# Side-chain swaps in a minibinder against a bacterial CoA ligase

The target is bacterial 3-[(3aS,4S,7aS)-7a-methyl-1,5-dioxo-octahydro-1H-inden-4-yl]propanoyl:CoA ligase.

Target sequence: MTGAATVPPILIERMRSELGFAVVTTAYGLTECGGLATICDPADSATIIASTSGRAIPGTEVSIRDPQNRALPAGSTGEICLRGFHVMQGYFEDPQATAETIDSEGWLHTGDIGQQDAAGNLRITDRLKDMFIVGGFNCYPAEIEAGLMEHPGIAQVAVIGIPDARMGEVGCACVVLRHGVQLDEAGLIQWAREHMANYKVPRVVRFHDALPVNASNKVAKNELRAGFM

Starting binder: GMKELLKKLQKLTEKYNKLEAKKAAGKDSKKVDKDIEKTEEEIFNTAKEIAEVELAAGKPPALLMHASPDLIKFYSLN

Computed backbone of the complex, before any changes:
Amino acid sequence: MTGAATVPPILIERMRSELGFAVVTTAYGLTECGGLATICDPADSATIIASTSGRAIPGTEVSIRDPQNRALPAGSTGEICLRGFHVMQGYFEDPQATAETIDSEGWLHTGDIGQQDAAGNLRITDRLKDMFIVGGFNCYPAEIEAGLMEHPGIAQVAVIGIPDARMGEVGCACVVLRHGVQLDEAGLIQWAREHMANYKVPRVVRFHDALPVNASNKVAKNELRAGFM
Amino acid sequence: GMKELLKKLQKLTEKYNKLEAKKAAGKDSKKVDKDIEKTEEEIFNTAKEIAEVELAAGKPPALLMHASPDLIKFYSLN
Repeated sequence: MTGAATVPPILIERMRSELGFAVVTTAYGLTECGGLATICDPADSATIIASTSGRAIPGTEVSIRDPQNRALPAGSTGEICLRGFHVMQGYFEDPQATAETIDSEGWLHTGDIGQQDAAGNLRITDRLKDMFIVGGFNCYPAEIEAGLMEHPGIAQVAVIGIPDARMGEVGCACVVLRHGVQLDEAGLIQWAREHMANYKVPRVVRFHDALPVNASNKVAKNELRAGFM
Repeated sequence: GMKELLKKLQKLTEKYNKLEAKKAAGKDSKKVDKDIEKTEEEIFNTAKEIAEVELAAGKPPALLMHASPDLIKFYSLN
């Protein structure tokens, strides 16, 4: 189970049958696109509703783009970009901020990272500012975090990029261990080498009693990064 | 209000996902299982309150189960 918040499909089914909801759905959007950008169809399966943010509304286009602003194929991870008549024409009296957010082809760069499947269903996985680059490879924290969470000793993990003289950046895993688990940095790094591509393997592990959270109750990765500057 | 109910639903869904990740990490415990069940009940009851607000407003019940934080903020300005 990956991406944004999800619920068990059976709970969606119970809401429809027991509470009489004609529609139970999941959506994605932001103010800059007039609110709604994607939404699940009422006829979508409980699984699609539980695990995706659905497809573009009429008049909106979604494109997943790499750091060079090139469109990526279905299944690839990149920045979620939106275009359409609902997208704002610019920030009020701030053409510089506008140019930094809406590109010359009209794509709004949301600052969210995600992927679309072949049917166009959107999953949001990271924020752009949390992406890092290891020796030219784009690293998306959520993918690495999901891989590390397969380790039975880990209760919680957050992955950040930290400066490295040779690679530019390397991954740092900030880990909360389950009670009673014995696991050190070398042990986790070795486990990760056996379970993911080398550039994704964190080169540093830090153990925490609890991860810091921001006002939105999400891990405050800027605070974790501050310990390395 | 509806804003508060939607925020509550978002927090409960995030809690559910954290608990499921803890369980999937290979260690079951009675406390984790009970916390998951309690959180599912809280999600369901929050959805029930949302349905009651919509029915009181004369609308057929519809639920936005989850939305990105910016979209939730956008709708809370209604």

All structures and binding outcomes here come from computation, not measurement.

## P61V

Q: What happens when valine replaces the binder's P61, in the loop before its first strand?

A: Predicted binding is weaker, so the starting design remains the incumbent. P61 rests against target F21 and forms a backbone hydrogen bond with target A22. The variant cannot be placed reliably, so its contacts offer no explanation.

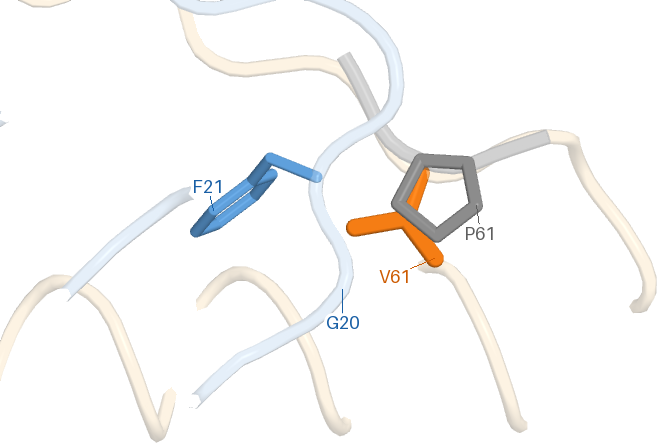
P61V near target G20 and F21, with the old side chain gray, the new one orange and target residues blue. Each close-up shows one of several predicted models, with close polar atoms joined by dashes; some don't hold up in repeat predictions, and the text doesn't count them.

## K27L

Q: Does it matter if the binder's loop residue K27 becomes a hydrophobic leucine?

A: Predicted binding is about the same, and the incumbent stays. Lysine only grazes target R178, and leucine finds no lasting partner.

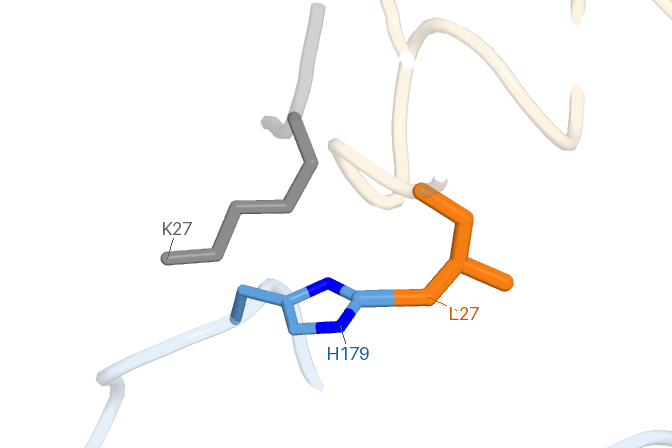
K27L near target H179, with the old binder overlaid on the new pose.

## L55R+I72V

Q: How does the binder fare with arginine at 55 in its second helix and valine at 72 in its second strand?

A: Predicted binding is far stronger, and this variant becomes the incumbent. Neither old residue has a steady target contact. R55 now donates a hydrogen bond to the backbone of target L19, a task suited to its long, polar side chain, while V72 nestles against target A5. Either swap could account for the gain, since neither is tested alone.

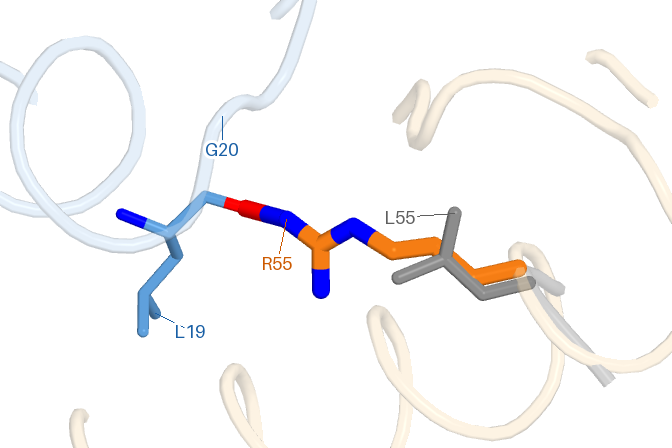
L55R beside target L19 and G20, with the old binder overlaid on the new pose.

## K27E

Q: What does reversing the charge at binder loop position 27 do?

A: Predicted binding is probably weaker, so lysine stays. Neither residue holds a target contact in this background. Elsewhere, binder T13 loses target T6 and binder H66 loses target Y28, but how the swap would cause this is unclear.

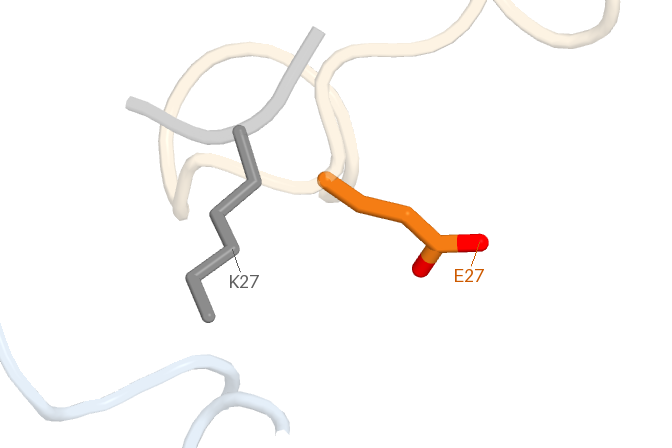
K27E, with the old binder overlaid on the new pose and no target residue near enough to draw.

## K22E+P61N

Q: What follows from glutamate at 22 in the binder's first helix, together with asparagine at loop position 61?

A: The pair is predicted to destabilize the complex and is dropped. Binder position 22 loses a faint contact with target R178. N61 makes backbone hydrogen bonds with target A22 and V23 but lacks proline's packing against target F21. Binder A47 also loses F21, and R55 loses its bond to target L19. Alongside P61V, this suggests that proline's rigid ring helps position the loop, though K22E may contribute.

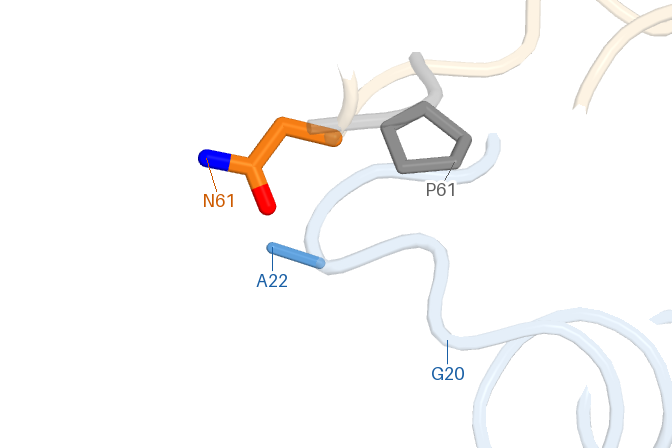
P61N near target G20 and A22, with the old binder overlaid on the new pose.

## F44K+A62W

Q: Suppose the binder takes lysine at 44 in its second helix and tryptophan at 62 in its first strand. What then?

A: Predicted binding is far weaker, and the incumbent stands. Binder F44 lies against target L11, R14, E18 and L19, whereas K44 offers only a salt bridge to E18. W62 leans on target V23, which alanine only brushes. Losing the aromatic ring's broad nonpolar contact is a plausible cause, although the swaps are not separated.

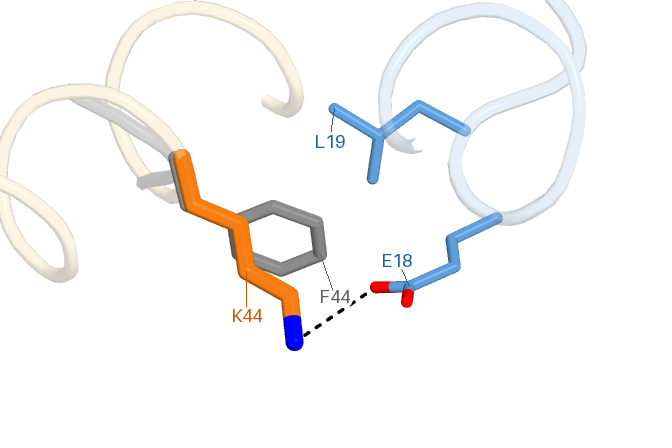
F44K by target E18 and L19, with the old binder overlaid on the new pose.

## H66V

Q: How does valine compare with histidine at 66, in the binder's first strand?

A: The swap is predicted to stabilize the complex, and it joins L55R+I72V in the incumbent. Histidine contacts target Y28, while valine meets target L36. Binder M65 and V72 both gain target T6, though binder L64 loses target T25. Valine's branched, nonpolar side chain favors strands and pairs well with leucine, which may explain the gain.

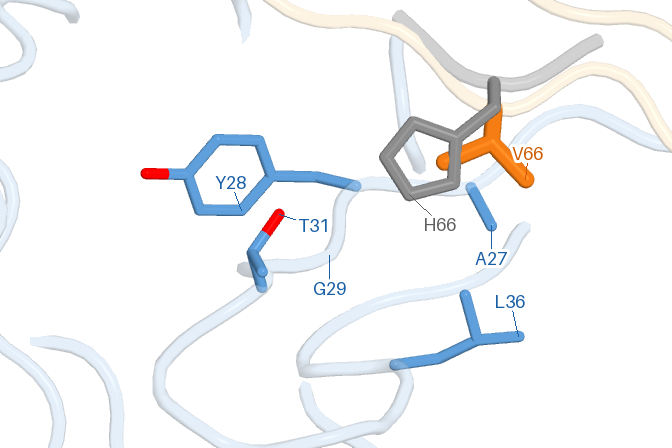
H66V among target A27, Y28, G29, T31 and L36.

## P61N+A67F

Q: What if asparagine at binder position 61 comes with phenylalanine at 67, in the first strand?

A: This variant is predicted to destabilize the complex greatly and is set aside. N61 keeps target F21 and adds hydrogen bonds to the backbones of target L19 and V23. F67 retains the backbone bond to target A27 and adds packing on target T26. Yet binder A47 again loses F21, and T13 and M65 lose target A5 and T6, respectively. A looser loop, a bulky ring or both may unsettle the fit.

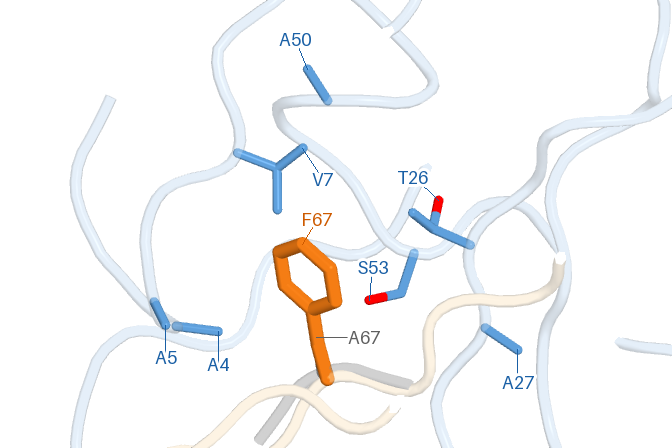
A67F surrounded by target residues including V7, T26, A27 and S53.

## A47I

Q: What comes of enlarging A47, in the binder's second helix, to isoleucine?

A: Predicted binding is weaker, so alanine stays. Alanine sits against target M15 and F21, and isoleucine also reaches target L11 and L19. However, binder I50 loses F21, and binder T13 loses target A5 and T6. The extra bulk may push neighboring residues off the target.

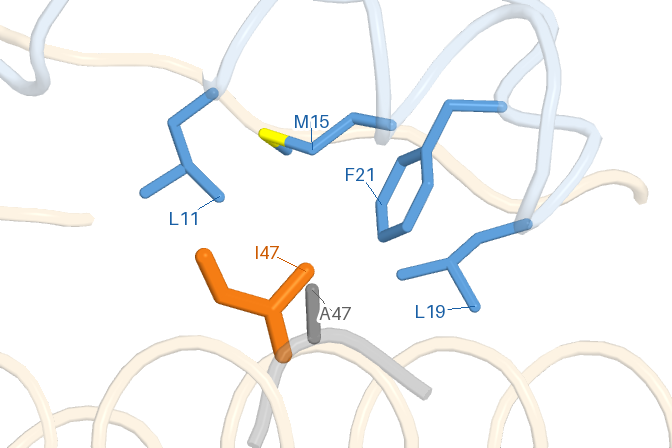
A47I facing target L11, M15, L19 and F21.

## A67V

Q: How does a lone swap to valine at binder strand position 67 turn out?

A: Predicted stability is essentially unchanged, and the incumbent keeps alanine. Both residues hydrogen-bond to target A27 through the backbone, an interaction that needs no particular side chain.

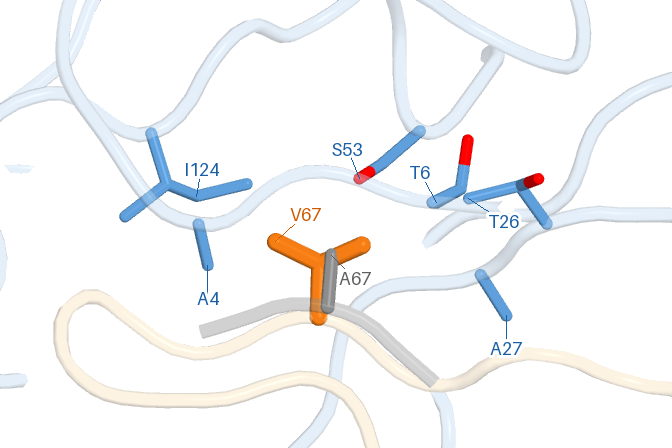
A67V near target residues including T26, A27, S53 and I124.

## A62K

Q: What is the effect of lysine at 62, in the binder's first strand?

A: Predicted binding holds about level, and the swap is not kept. Alanine skims target F21 and V23, while lysine rests on V23. Its flexible chain can probably lie there without burying its charge.

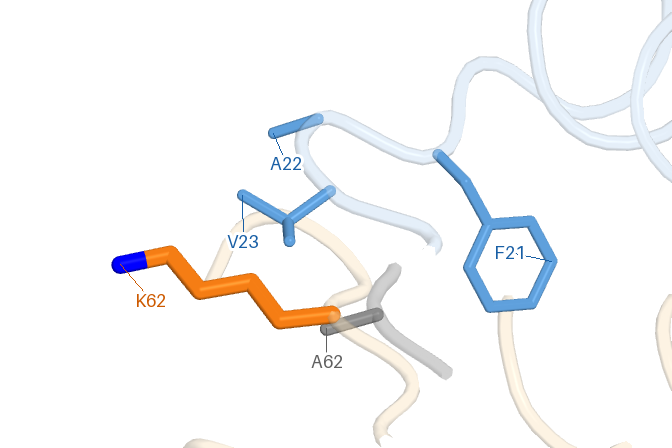
A62K alongside target F21, A22 and V23.

## A47I+D70E

Q: How does isoleucine at binder position 47 fare with a longer acid at 70, in the second strand?

A: Together they are predicted to destabilize the complex, leaving the incumbent in place. E70 preserves aspartate's salt bridge to target R127. I47 adds target L19, but binder I50 again loses target F21. Since A47I alone weakens predicted binding, it is the likelier cause.

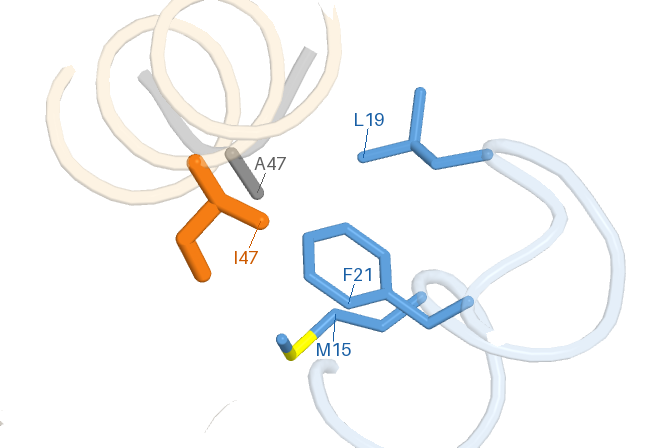
A47I next to target M15, L19 and F21.

## Y16M+D70E

Q: And if D70E is paired with methionine at 16, in the binder's first helix?

A: There is little change in predicted binding, and neither swap is carried forward. Tyrosine packs against target P8, which methionine scarcely reaches. The salt bridge to target R127 persists, and binder A25 picks up target A155. Either acid seems to serve at 70, though offsetting effects are possible.

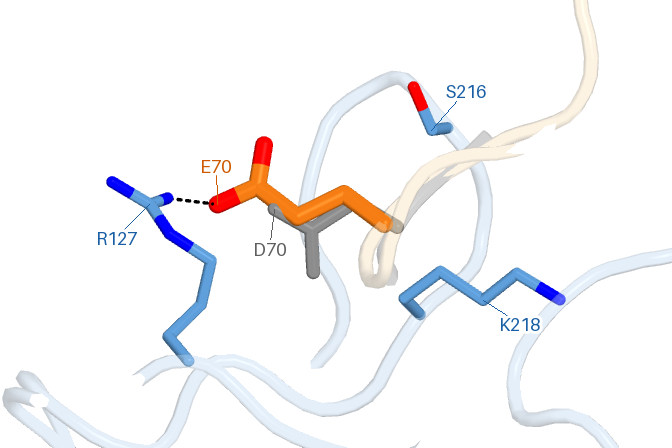
D70E with target R127, S216 and K218.

## A21V

Q: Does valine in place of A21, in the binder's first helix, make a difference?

A: The complex is predicted to be about as stable, so the incumbent remains. Alanine lightly touches target M1, while valine contacts target Q156 and binder A24 gains target A155. These contacts may be too peripheral to matter.

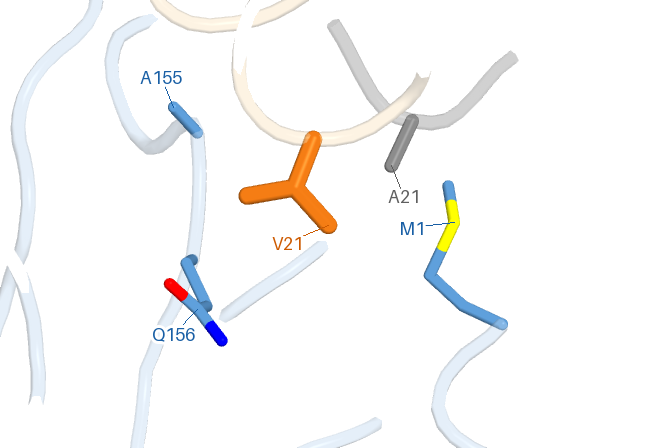
A21V near target M1, A155 and Q156.

## T13S+A47I

Q: What results from trimming T13 in the binder's first helix to serine, together with A47I?

A: Predicted binding is weaker, and both swaps are dropped. Serine, lacking threonine's methyl group, keeps only a faint touch on target A5 and T6. I47 adds target L11 and L19, while binder I50 once more loses target F21. This fits crowding at 47 and leaves serine's share uncertain.

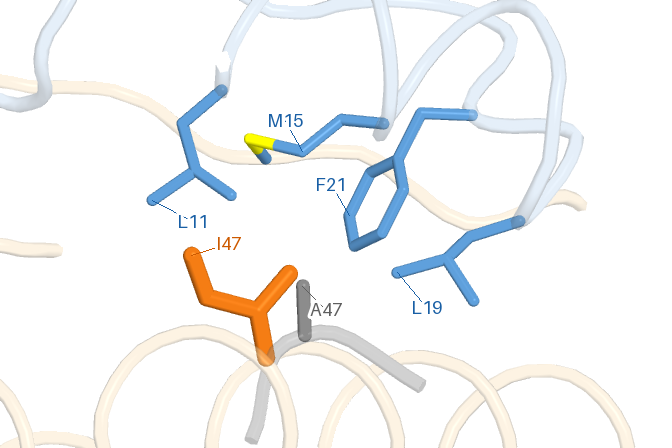
A47I amid target L11, M15, L19 and F21.

## The overall best and what this target wants

The best design is L55R+H66V+I72V, with a confidently modelled interface and far stronger predicted binding than the start.

Final binder: GMKELLKKLQKLTEKYNKLEAKKAAGKDSKKVDKDIEKTEEEIFNTAKEIAEVERAAGKPPALLMVASPDLVKFYSLN

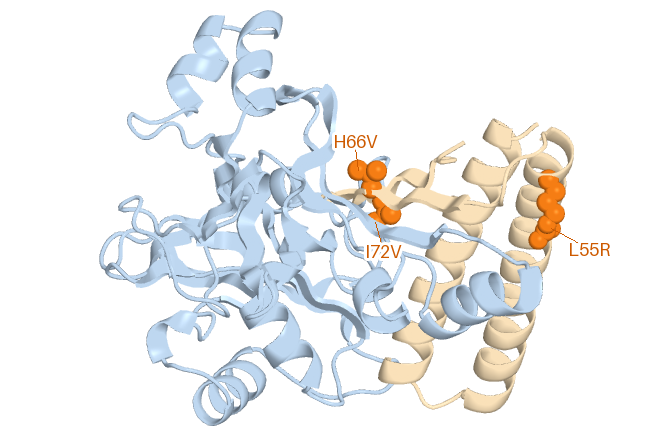
The final complex, with the target pale blue, the binder pale orange and the side chains changed by L55R+H66V+I72V as orange spheres.

The predictions favor a binder strand whose backbone, at L63, M65 and A67, pairs with target V23, T25 and A27. They prefer proline leading into it at 61, and valine over histidine at 66, beside target L36. In the second helix, they favor aromatic F44 against target R14, E18 and L19, and small A47 against target M15 and F21. Binder R55 and V72 are favored as a pair, reaching the backbone of target L19 and the target's A4 to T6 loop. Either acid at binder position 70 bridges to target R127.

The predictions argue against replacing P61 or putting isoleucine at 47. Lysine at 44 and phenylalanine at 67 also look unfavorable, though only paired swaps test them. Extra contacts at one residue do not ensure stronger predicted binding, especially when its neighbors lose theirs.